The starting design is a 79-residue minibinder that lays its first strand along one edge of a bacterial META domain protein, with two helices supplying further contacts. Nothing here has been assayed: all structures and effects on binding are a model's predictions.

Target sequence: MRWMATLLMVCALATGCESDKDNGGGGKLVGTKWRLQAWSASSLDPTRFNITAEFGDAQISGTAAVNLYGGPYTASDGNFSVGDLYITQMAGSEAAMRAEAIYMDLLGQARHYEVTGTTLTLRNASHQTTLVFRSTGQKIPEF

Starting design: QYYVILLQLGKDTADVIVLDENGNVVKEVSFDKKKNSPADMRRVLRKAREEYGVSGTREERQEAAKRYAELRQRRLRRR

The two are predicted to dock like this:
């Protein structure tokens, strides 16, 4: 068994014709919150699981189906990476634990990002789309 | 008082880490992915749960983990 989830590669069907209208394909991540909608690794529907990503100034965090996760990230000019991630160690159903392992592996492989409207797309080093998120955040009106 | 058990993933390593409620590391066991198996890590995780337990609300665990991540990032910048 591998330390990371076994890669169950199912090509993501997110045909991102709208994936890049900006130089570098970037967009601002700081202060944004997202829920996972699609992935490349499995025929499992990731929307059945609570998989989220929130971006602070230099830290990503969220729920990876069962557990909380987080760690440092960088994002600039369409380039993306996470540093060494942590994940809490609570047990969940086998399906949720499998989804968690798949998500953490794909997130660790991400090297490119693009924000288009309410969609965040992460791609691996070969520019293949591996994770697609939808925005969940409406900014609460500030006092 | 409560503890948070984390798996900290690295390029070639995995660490089982126990945090106190303030995000301080109270125990750490490191694994080399080339030498150790995932089963070794699962065994250590089971022992950590037995010895330290896991409690605290979701928000409390999140805060401890975030403090740990910030401190770890500072240490890595100094290296």
């Amino acid at each position: 068994m591998r330390w990371m989830a076994t890669l169950l590669m199912v090509c993501a069907l997110a045909t991102g014709c709208e994936s890049d209208k900006d130089n570098g394909g970037g967009g601002k991540l700081v202060g944004t919150k997202w829920r996972l909608q699609a992935w490349s690794a499995s025929s499992l529907d990731p929307t059945r699981f609570n998989i989220t990503a929130e971006f602070g100034d230099a830290q990503i965090s969220g729920t990876a189906a069962v557990n909380l996760y987080g760690g440092p990230y960088t994002a600039s000019d369409g380039n993306f990476s996470v540093g060494d991630l942590y994940i809490t160690q609570m047990a969940g159903s086998e399906a949720a634990m499998r989804a968690e392992a798949i998500y953490m592996d794909l997130l660790g492989q991400a090297r490119h990002y693009e924000v288009t409207g309410t969609t965040l797309t992460l791609r691996n080093a070969s520019h293949q789309t591996t994770l697609v998120f939808r925005s969940t955040g409406q900014k609460i009106p500030e006092f | 008082q409560y503890y948070v058990i984390l798996l900290q993933l690295g390029k070639d390593t995995a660490d089982v880490i126990v945090l106190d409620e303030n995000g301080n590391v109270v125990k750490e066991v490191s694994f080399d992915k080339k030498k150790n198996s995932p089963a070794d890590m699962r065994r250590v995780l089971r022992k950590a749960r037995e010895e330290y337990g896991v409690s605290g609300t979701r928000e409390e665990r999140q805060e401890a983990a975030k403090r740990y991540a910030e401190l770890r990032q500072r240490r890595l910048r100094r290296r």

Backbone hydrogen bonds pair the binder's Ile5, Leu7 and Leu9 with the target's Gln89, Ile87 and Leu85, respectively. The binder's first helix also meets Gln89. Its second helix lies across the target's Leu68, Pro72 and Tyr86, and forms a salt bridge from its Arg72 to the target's Asp84. Each mutant is built on the running best, initially this design, and compared with it.

Gln73→Leu changes a residue in the binder's second helix that rests against the target's Pro72. Against the target, it makes for a far worse predicted binder. The complex can no longer be modelled with confidence. Leucine could in principle cover a proline ring, but it is shorter and has no polar tip, which this site may need.

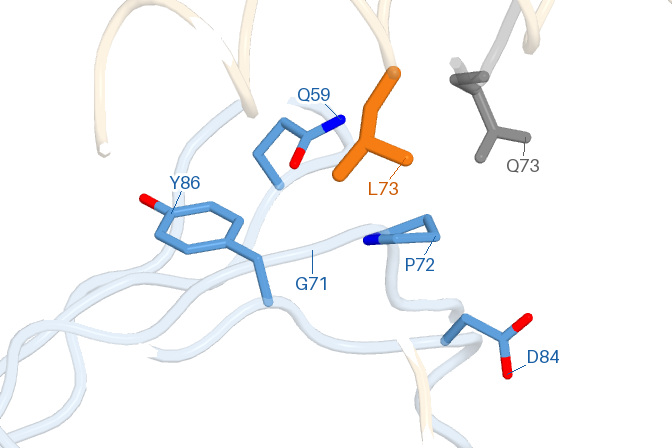
Gln73→Leu near the target's Gln59, Pro72 and Asp84, with the old side chain gray, the new one orange and target residues blue. Dashes in these pictures mark polar contacts in a single prediction; only those that persist from model to model count as bonds in the text.

Leu6→Met alters a side chain on the binder's first strand that lies against the target's Tyr86 and Thr88. Relative to the running best, it makes the predicted interaction weaker. Met6 keeps Tyr86 but loses Thr88, while the binder's Gln62 picks up the target's Leu68. Branched leucine probably spans its partners better than slender, flexible methionine.

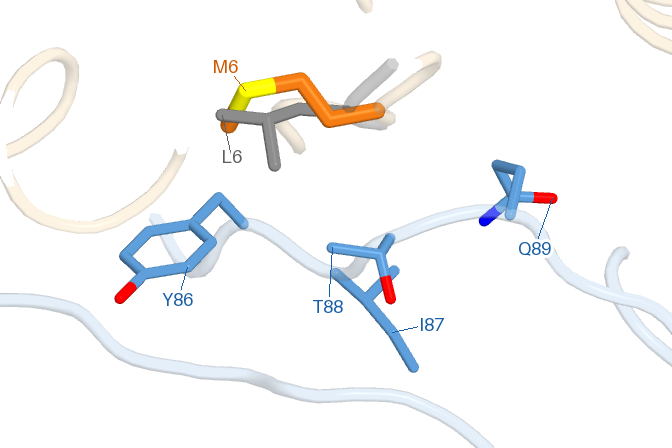
Leu6→Met beside the target's Tyr86 and Thr88.

Gln73→Glu puts a charge on the binder residue that touches the target's Pro72. The thing to know about this mutation is that it strengthens the predicted interaction, so it enters the running best. Glu73 still rests on Pro72, and the binder's Ile5 loses its side-chain contact with the target's Gln89. Glutamate preserves glutamine's length and polarity, but the contacts do not explain the gain.

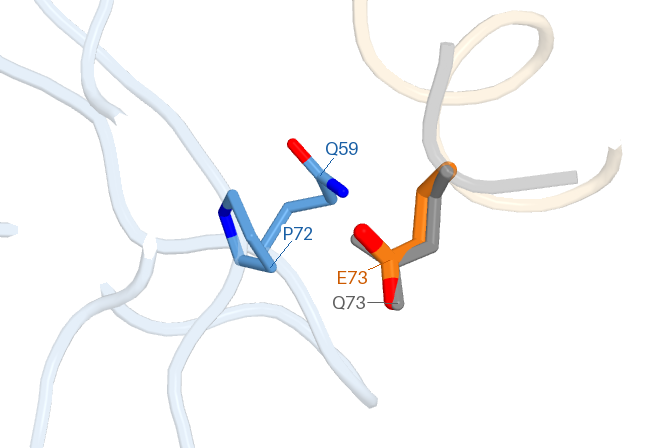
Gln73→Glu with the target's Gln59 and Pro72.

Gly10→Ser + Arg49→Lys changes a binder loop residue that grazes the target's Asp84 and a first-helix residue that hydrogen-bonds to the backbone of the target's Gln89. The pair makes for a far worse predicted binder. The binder sits differently, with Ser10 against Asp84 and Lys49 finding no lasting partner. Lysine may lack the reach of arginine, but this mutant cannot separate the two effects.

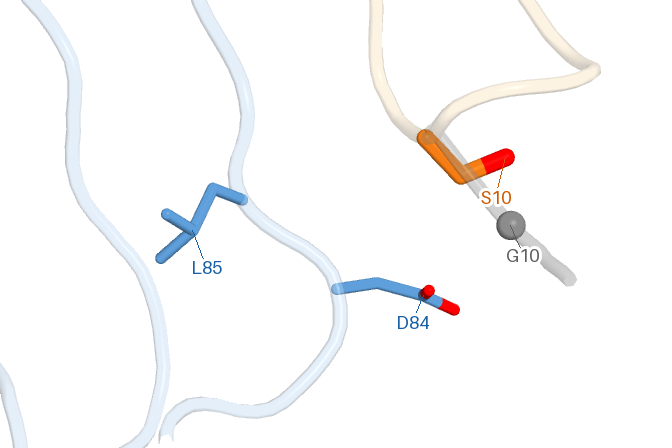
Gly10→Ser, from the double mutant, beside the target's Asp84 and Leu85.

In Gln8→Thr + Leu45→Ile, the binder's strand glutamine hydrogen-bonds to the backbone of the target's Asp84 and Leu85, and its first-helix leucine leans on the target's Gln89. Relative to the running best, the predicted interaction is much weaker. The binder shifts: Thr8 touches Tyr86 in place of those bonds, and Ile45 still meets Gln89. New packing by the binder's Ile5, Leu7 and Arg49 does not compensate. Threonine is probably too short for glutamine's job, though isoleucine may also cost something.

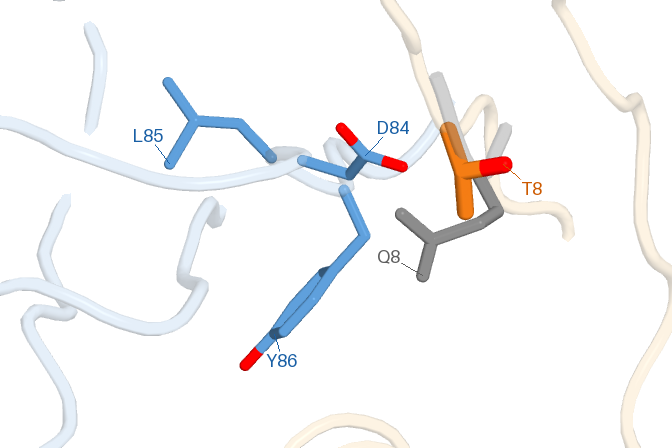
Gln8→Thr, from the double mutant, by the target's Asp84, Leu85 and Tyr86.

Arg49→Ser + Glu73→Gln replaces the binder's hydrogen-bond donor to the target's Gln89 backbone and restores the original residue beside the target's Pro72. The thing to know is that this greatly weakens the predicted interaction. No reliable binding arrangement emerges. The starting design docks with Gln73, so suspicion falls mainly on Ser49, which is probably too short to reach the target.

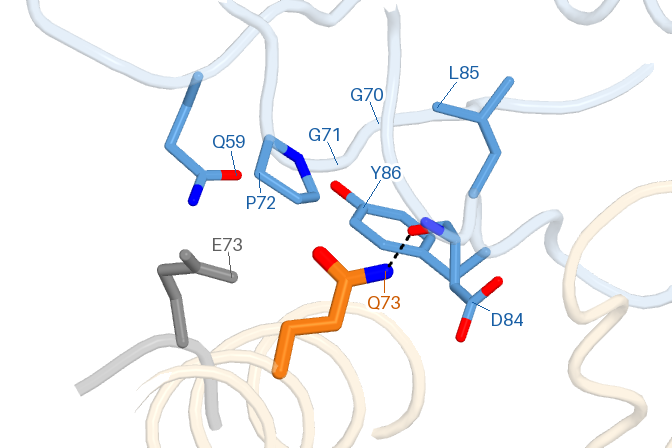
Glu73→Gln, from the double mutant, near the target's Gln59, Pro72 and Asp84.

Gly10→Ser now appears alone, in the binder loop that brushes the target's Asp84. Against the target, it makes for a far worse predicted binder, with no dependable placement. Glycine can adopt backbone angles that other residues resist, and the turn after the pairing strand may need them. Serine alone could therefore account for the earlier loss with Lys49, leaving lysine's own effect unknown.

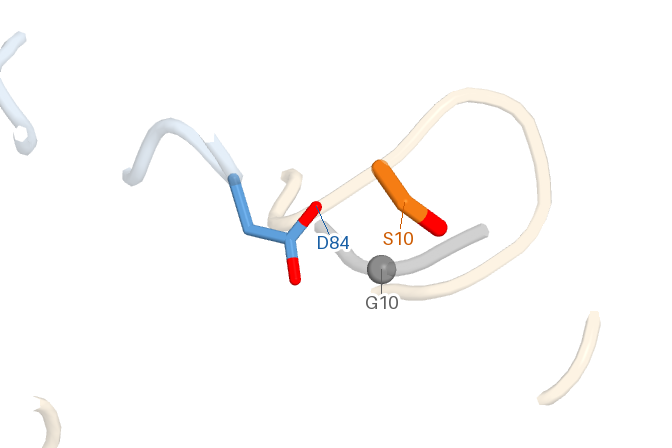
Gly10→Ser, laid onto the earlier design's pose, beside the target's Asp84.

Leu6→Ala trims the binder side chain that covers the target's Tyr86 and Thr88. Relative to the running best, it makes the predicted interaction far weaker. The model cannot settle where the binder goes. A methyl group probably leaves this patch uncovered, which fits the milder loss with methionine, where part of the contact survives.

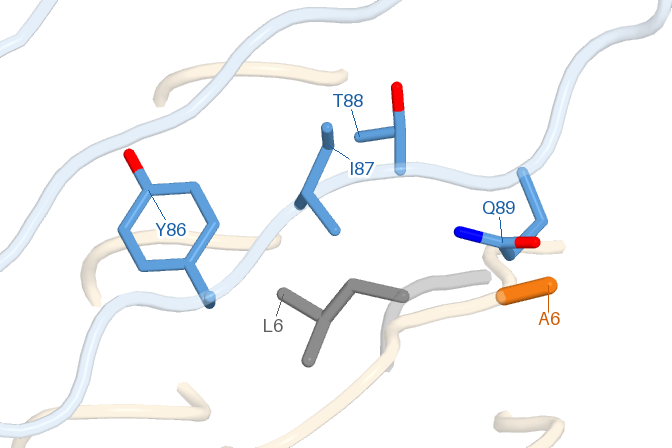
Leu6→Ala opposite the target's Tyr86 and Thr88.

Leu6→Ala + Leu7→His combines that truncation with a change at the next binder residue, which pairs with the backbone of the target's Ile87 and touches its Gln89. The thing to know about the pair is that it sharply weakens the predicted interaction. The docking is again uncertain. A polar ring may suit leucine's place poorly, but Ala6 does this much alone, so little is learned about histidine.

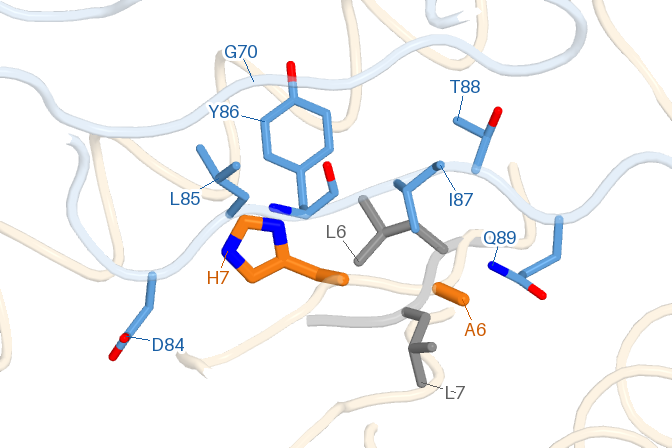
Leu6→Ala + Leu7→His, laid onto the earlier design's pose, along the target's Tyr86 to Gln89.

Lys66→Ile changes a residue in the binder's second helix that forms a salt bridge with the target's Glu54. Against the target, it makes for a far worse predicted binder. No trustworthy complex is found. Isoleucine cannot pair with a carboxylate, and its branching near the backbone is less comfortable in a helix; either could contribute.

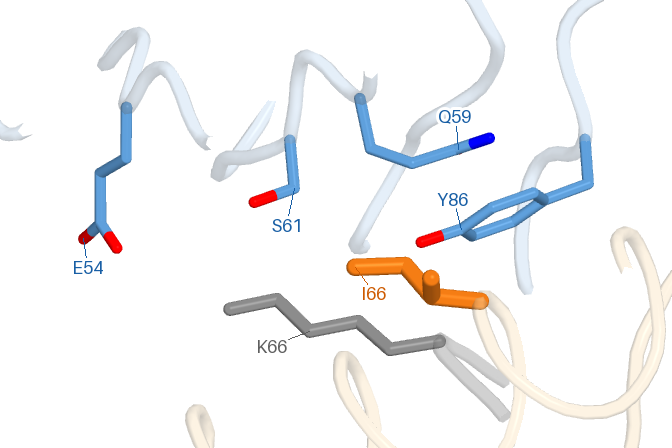
Lys66→Ile with the target's Glu54, Gln59, Ser61 and Tyr86.

Leu45→Ala shortens the binder's first-helix side chain that leans on the target's Gln89. Relative to the running best, it makes the predicted interaction much weaker, and the binder's position becomes doubtful. Leucine probably both cushions Gln89 and supports the binder's own fold, and alanine would leave a gap in either role.

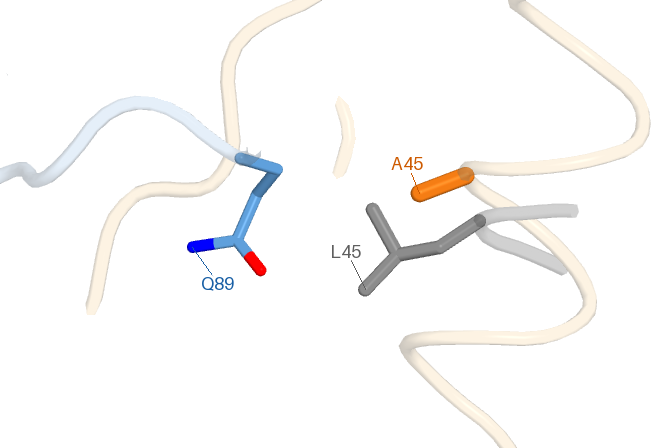
Leu45→Ala, laid onto the earlier design's pose, facing the target's Gln89.

Gln8→Tyr replaces the binder amide that bonds to the backbone of the target's Asp84 and Leu85. The thing to know about it is that it greatly weakens the predicted interaction. The model offers no convincing complex. A rigid ring probably cannot put a hydrogen-bonding group where glutamine does, consistent with the lost bonds in the threonine mutant.

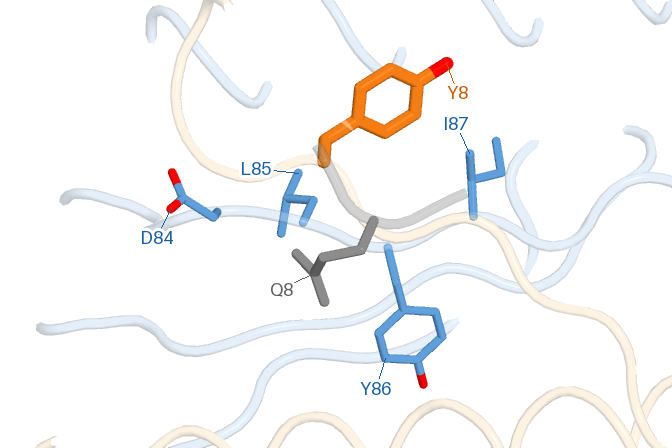
Gln8→Tyr, laid onto the earlier design's pose, by the target's Asp84, Leu85 and Tyr86.

Ala65→Glu enlarges a residue in the binder's second helix that sits against the target's Tyr86. It makes for a far worse predicted binder, with no well-defined docking. Alanine lets the helix approach the ring closely, whereas glutamate would probably crowd it and bury a charge.

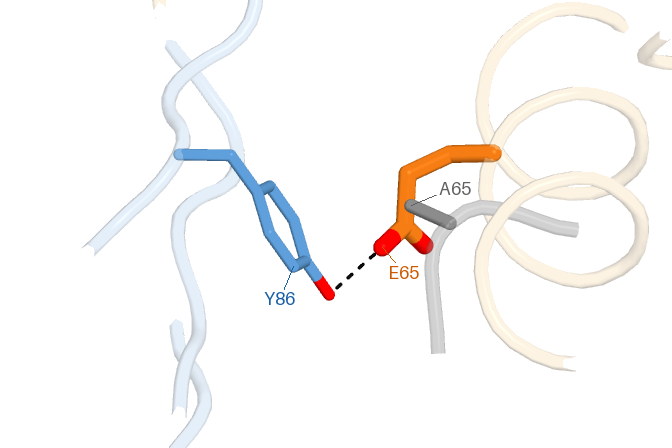
Ala65→Glu beside the target's Tyr86.

Glu73→Asp shortens the binder's acidic side chain at the target's Pro72 by a single carbon. Relative to the running best, it makes the predicted interaction far weaker. Asp73 leaves Pro72 and hydrogen-bonds to the target's Gln59. The binder's Gln8 loses its bond to the target's Asp84, although Ile5 and Leu7 gain packing. With leucine and aspartate both faring badly, this position seems to need length and polarity together at this stage.

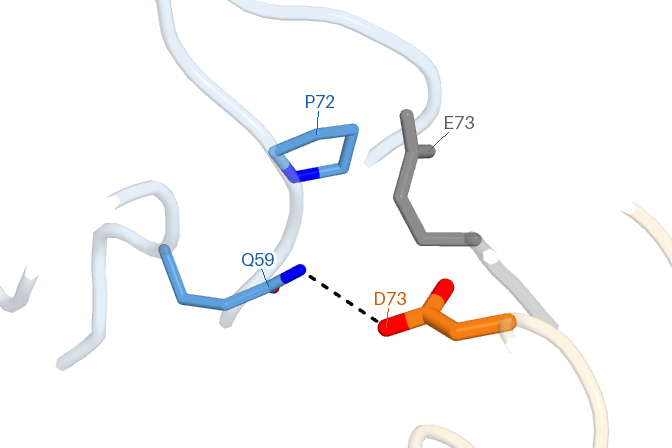
Glu73→Asp with the target's Gln59 and Pro72.

Leu7→Phe enlarges the binder strand residue that pairs with the target's Ile87 and lies against its Gln89. The thing to know is that it severely weakens the predicted interaction. The binder moves, and Phe7 only skims the target's Leu85 and Tyr86, without the backbone bond to Ile87. The ring is probably too bulky to let the strands stay paired here.

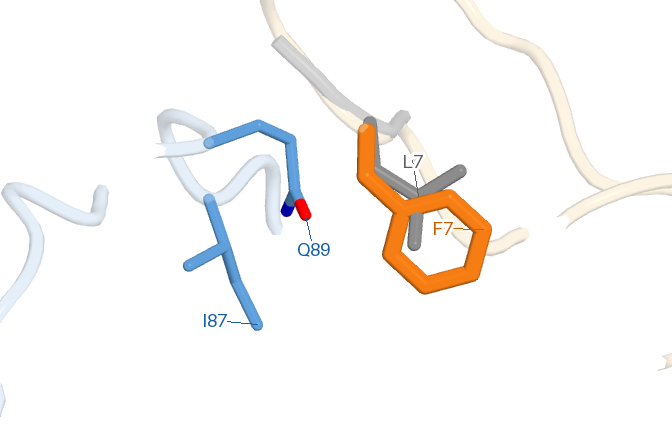
Leu7→Phe near the target's Ile87 and Gln89.

Leu9→Phe changes the binder residue whose backbone pairs with the target's Leu85. Against the target, it makes for a far worse predicted binder. Phe9 keeps that bond and adds contact with the target's Ile87, and the binder's Ile5 regains Gln89. However, the binder shifts, and its Arg58 loses a hydrogen bond to the target's Thr63. Fitting the ring may displace contacts worth more than it adds.

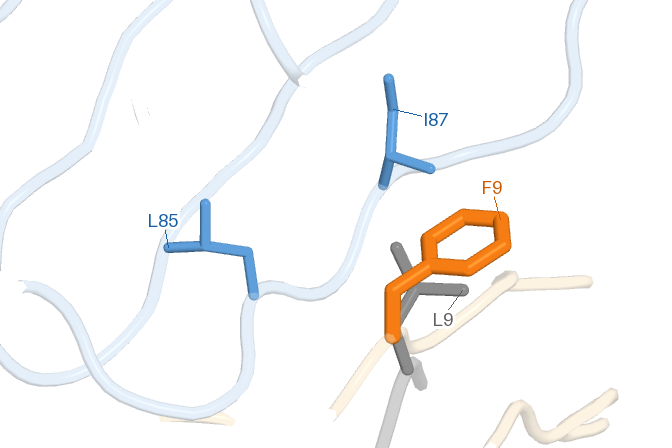
Leu9→Phe beside the target's Leu85 and Ile87.

Val54→Gln + Gln62→Phe changes a binder loop residue with no persistent target contact and a second-helix residue that touches the target's Leu68. Relative to the running best, the pair makes the predicted interaction far stronger, and both mutations are carried forward. Gln54 hydrogen-bonds to the backbone of the target's Gln89 and meets Met90, while Phe62 spreads over the target's Leu68, Tyr69, Gly70 and Tyr86.

The binder shifts as well. Its Ile5, Leu7 and Leu9 gain packing against the target's Gln89, Ile87 and Met104, respectively, while Leu6 leaves Tyr86 and Thr88 and Gln8 loses its bond to Asp84. A flat ring plausibly suits the surface over a glycine, and an amide can reach exposed backbone as valine cannot. Neither mutation is tested alone, so the credit belongs to the pair.

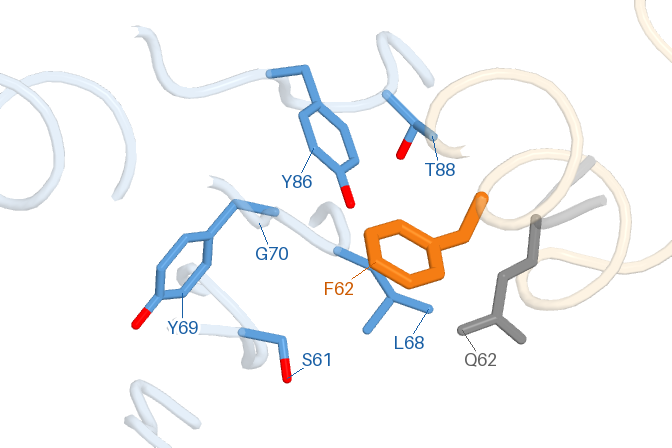
Gln62→Phe, with the old binder laid onto the new pose, by the target's Leu68, Tyr69, Gly70 and Tyr86.

Ile5→Pro changes the binder strand residue that meets the target's Gln89 through both backbone and side chain. The thing to know about it is that it strengthens the predicted interaction, and it joins the running best. Pro5 keeps both contacts; having no backbone NH, it must bond through its carbonyl. The binder's Gln8 gains a bond to the target's Leu85 backbone, Leu9 moves from Met104 to Leu85, and Arg49 settles against Gln89, while Arg61 leaves the target's Met90. Proline may hold the strand in a shape suited to pairing.

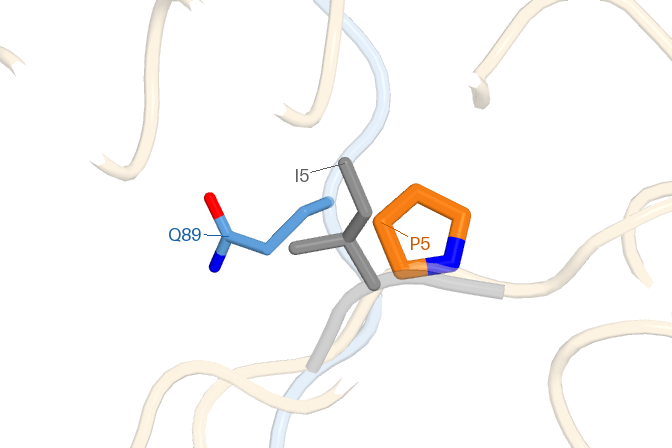
Ile5→Pro against the target's Gln89.

Lys11→Gln removes a charge from a binder loop residue that only brushes the target's Asp84. Against the target, it makes for a far worse predicted binder. Gln11 is just as marginal a contact, but the binder's Gln8 and Leu9 lose their side-chain contacts with the target's Leu85, and Arg58 loses a bond to the target's Val66 backbone. Attraction between lysine and Asp84 may steady this end of the strand even without a salt bridge.

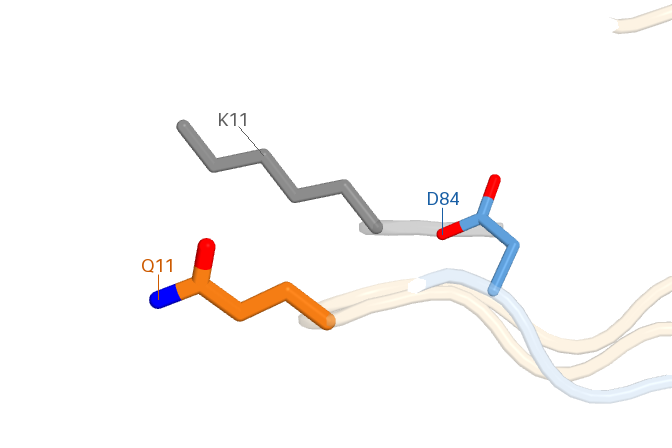
Lys11→Gln near the target's Asp84.

The best design overall carries Ile5→Pro + Val54→Gln + Gln62→Phe + Gln73→Glu. It is predicted to bind far better than the start, and its interface is modelled with confidence.

Final design: QYYVPLLQLGKDTADVIVLDENGNVVKEVSFDKKKNSPADMRRVLRKAREEYGQSGTREERFEAAKRYAELRERRLRRR

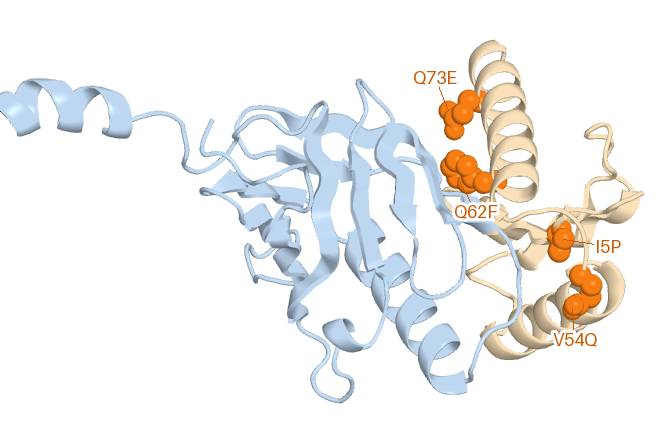
The final complex, with the target pale blue, the binder pale orange and the side chains that differ from the start as orange spheres.

The predictions favor a binder that pairs its backbone with the target's Leu85, Ile87 and Gln89, using Pro5, Leu7 and Leu9, with Gln8 adding a side-chain bond to the Leu85 backbone. Aromatic rings at binder positions 7, 8 and 9 are best avoided. Leucine is preferred at 6, at least before the binder shifts, and the following loop does best with Gly10 and Lys11. Around the target's Gln89, the predictions favor the bulk of the binder's Leu45 and the long polar reach of Arg49.

On the second helix, they favor an aromatic Phe62 over the target's Leu68, Tyr69 and Tyr86, together with Gln54 in the preceding loop, although Gln54's own contacts do not persist in the final model. The binder's Ala65, Lys66 and Ala69 also meet Tyr86; position 65 should stay small and uncharged, and lysine is preferred to isoleucine at 66. The binder's Arg58 and Arg72, never varied, engage the target's Val66 backbone and Asp84, respectively. Position 73 favors long, polar glutamate over leucine or aspartate, though it ends up near the like charge of Asp84. Throughout, the predictions disfavor a new local contact that costs the strand pairing or the hydrogen bonds around it.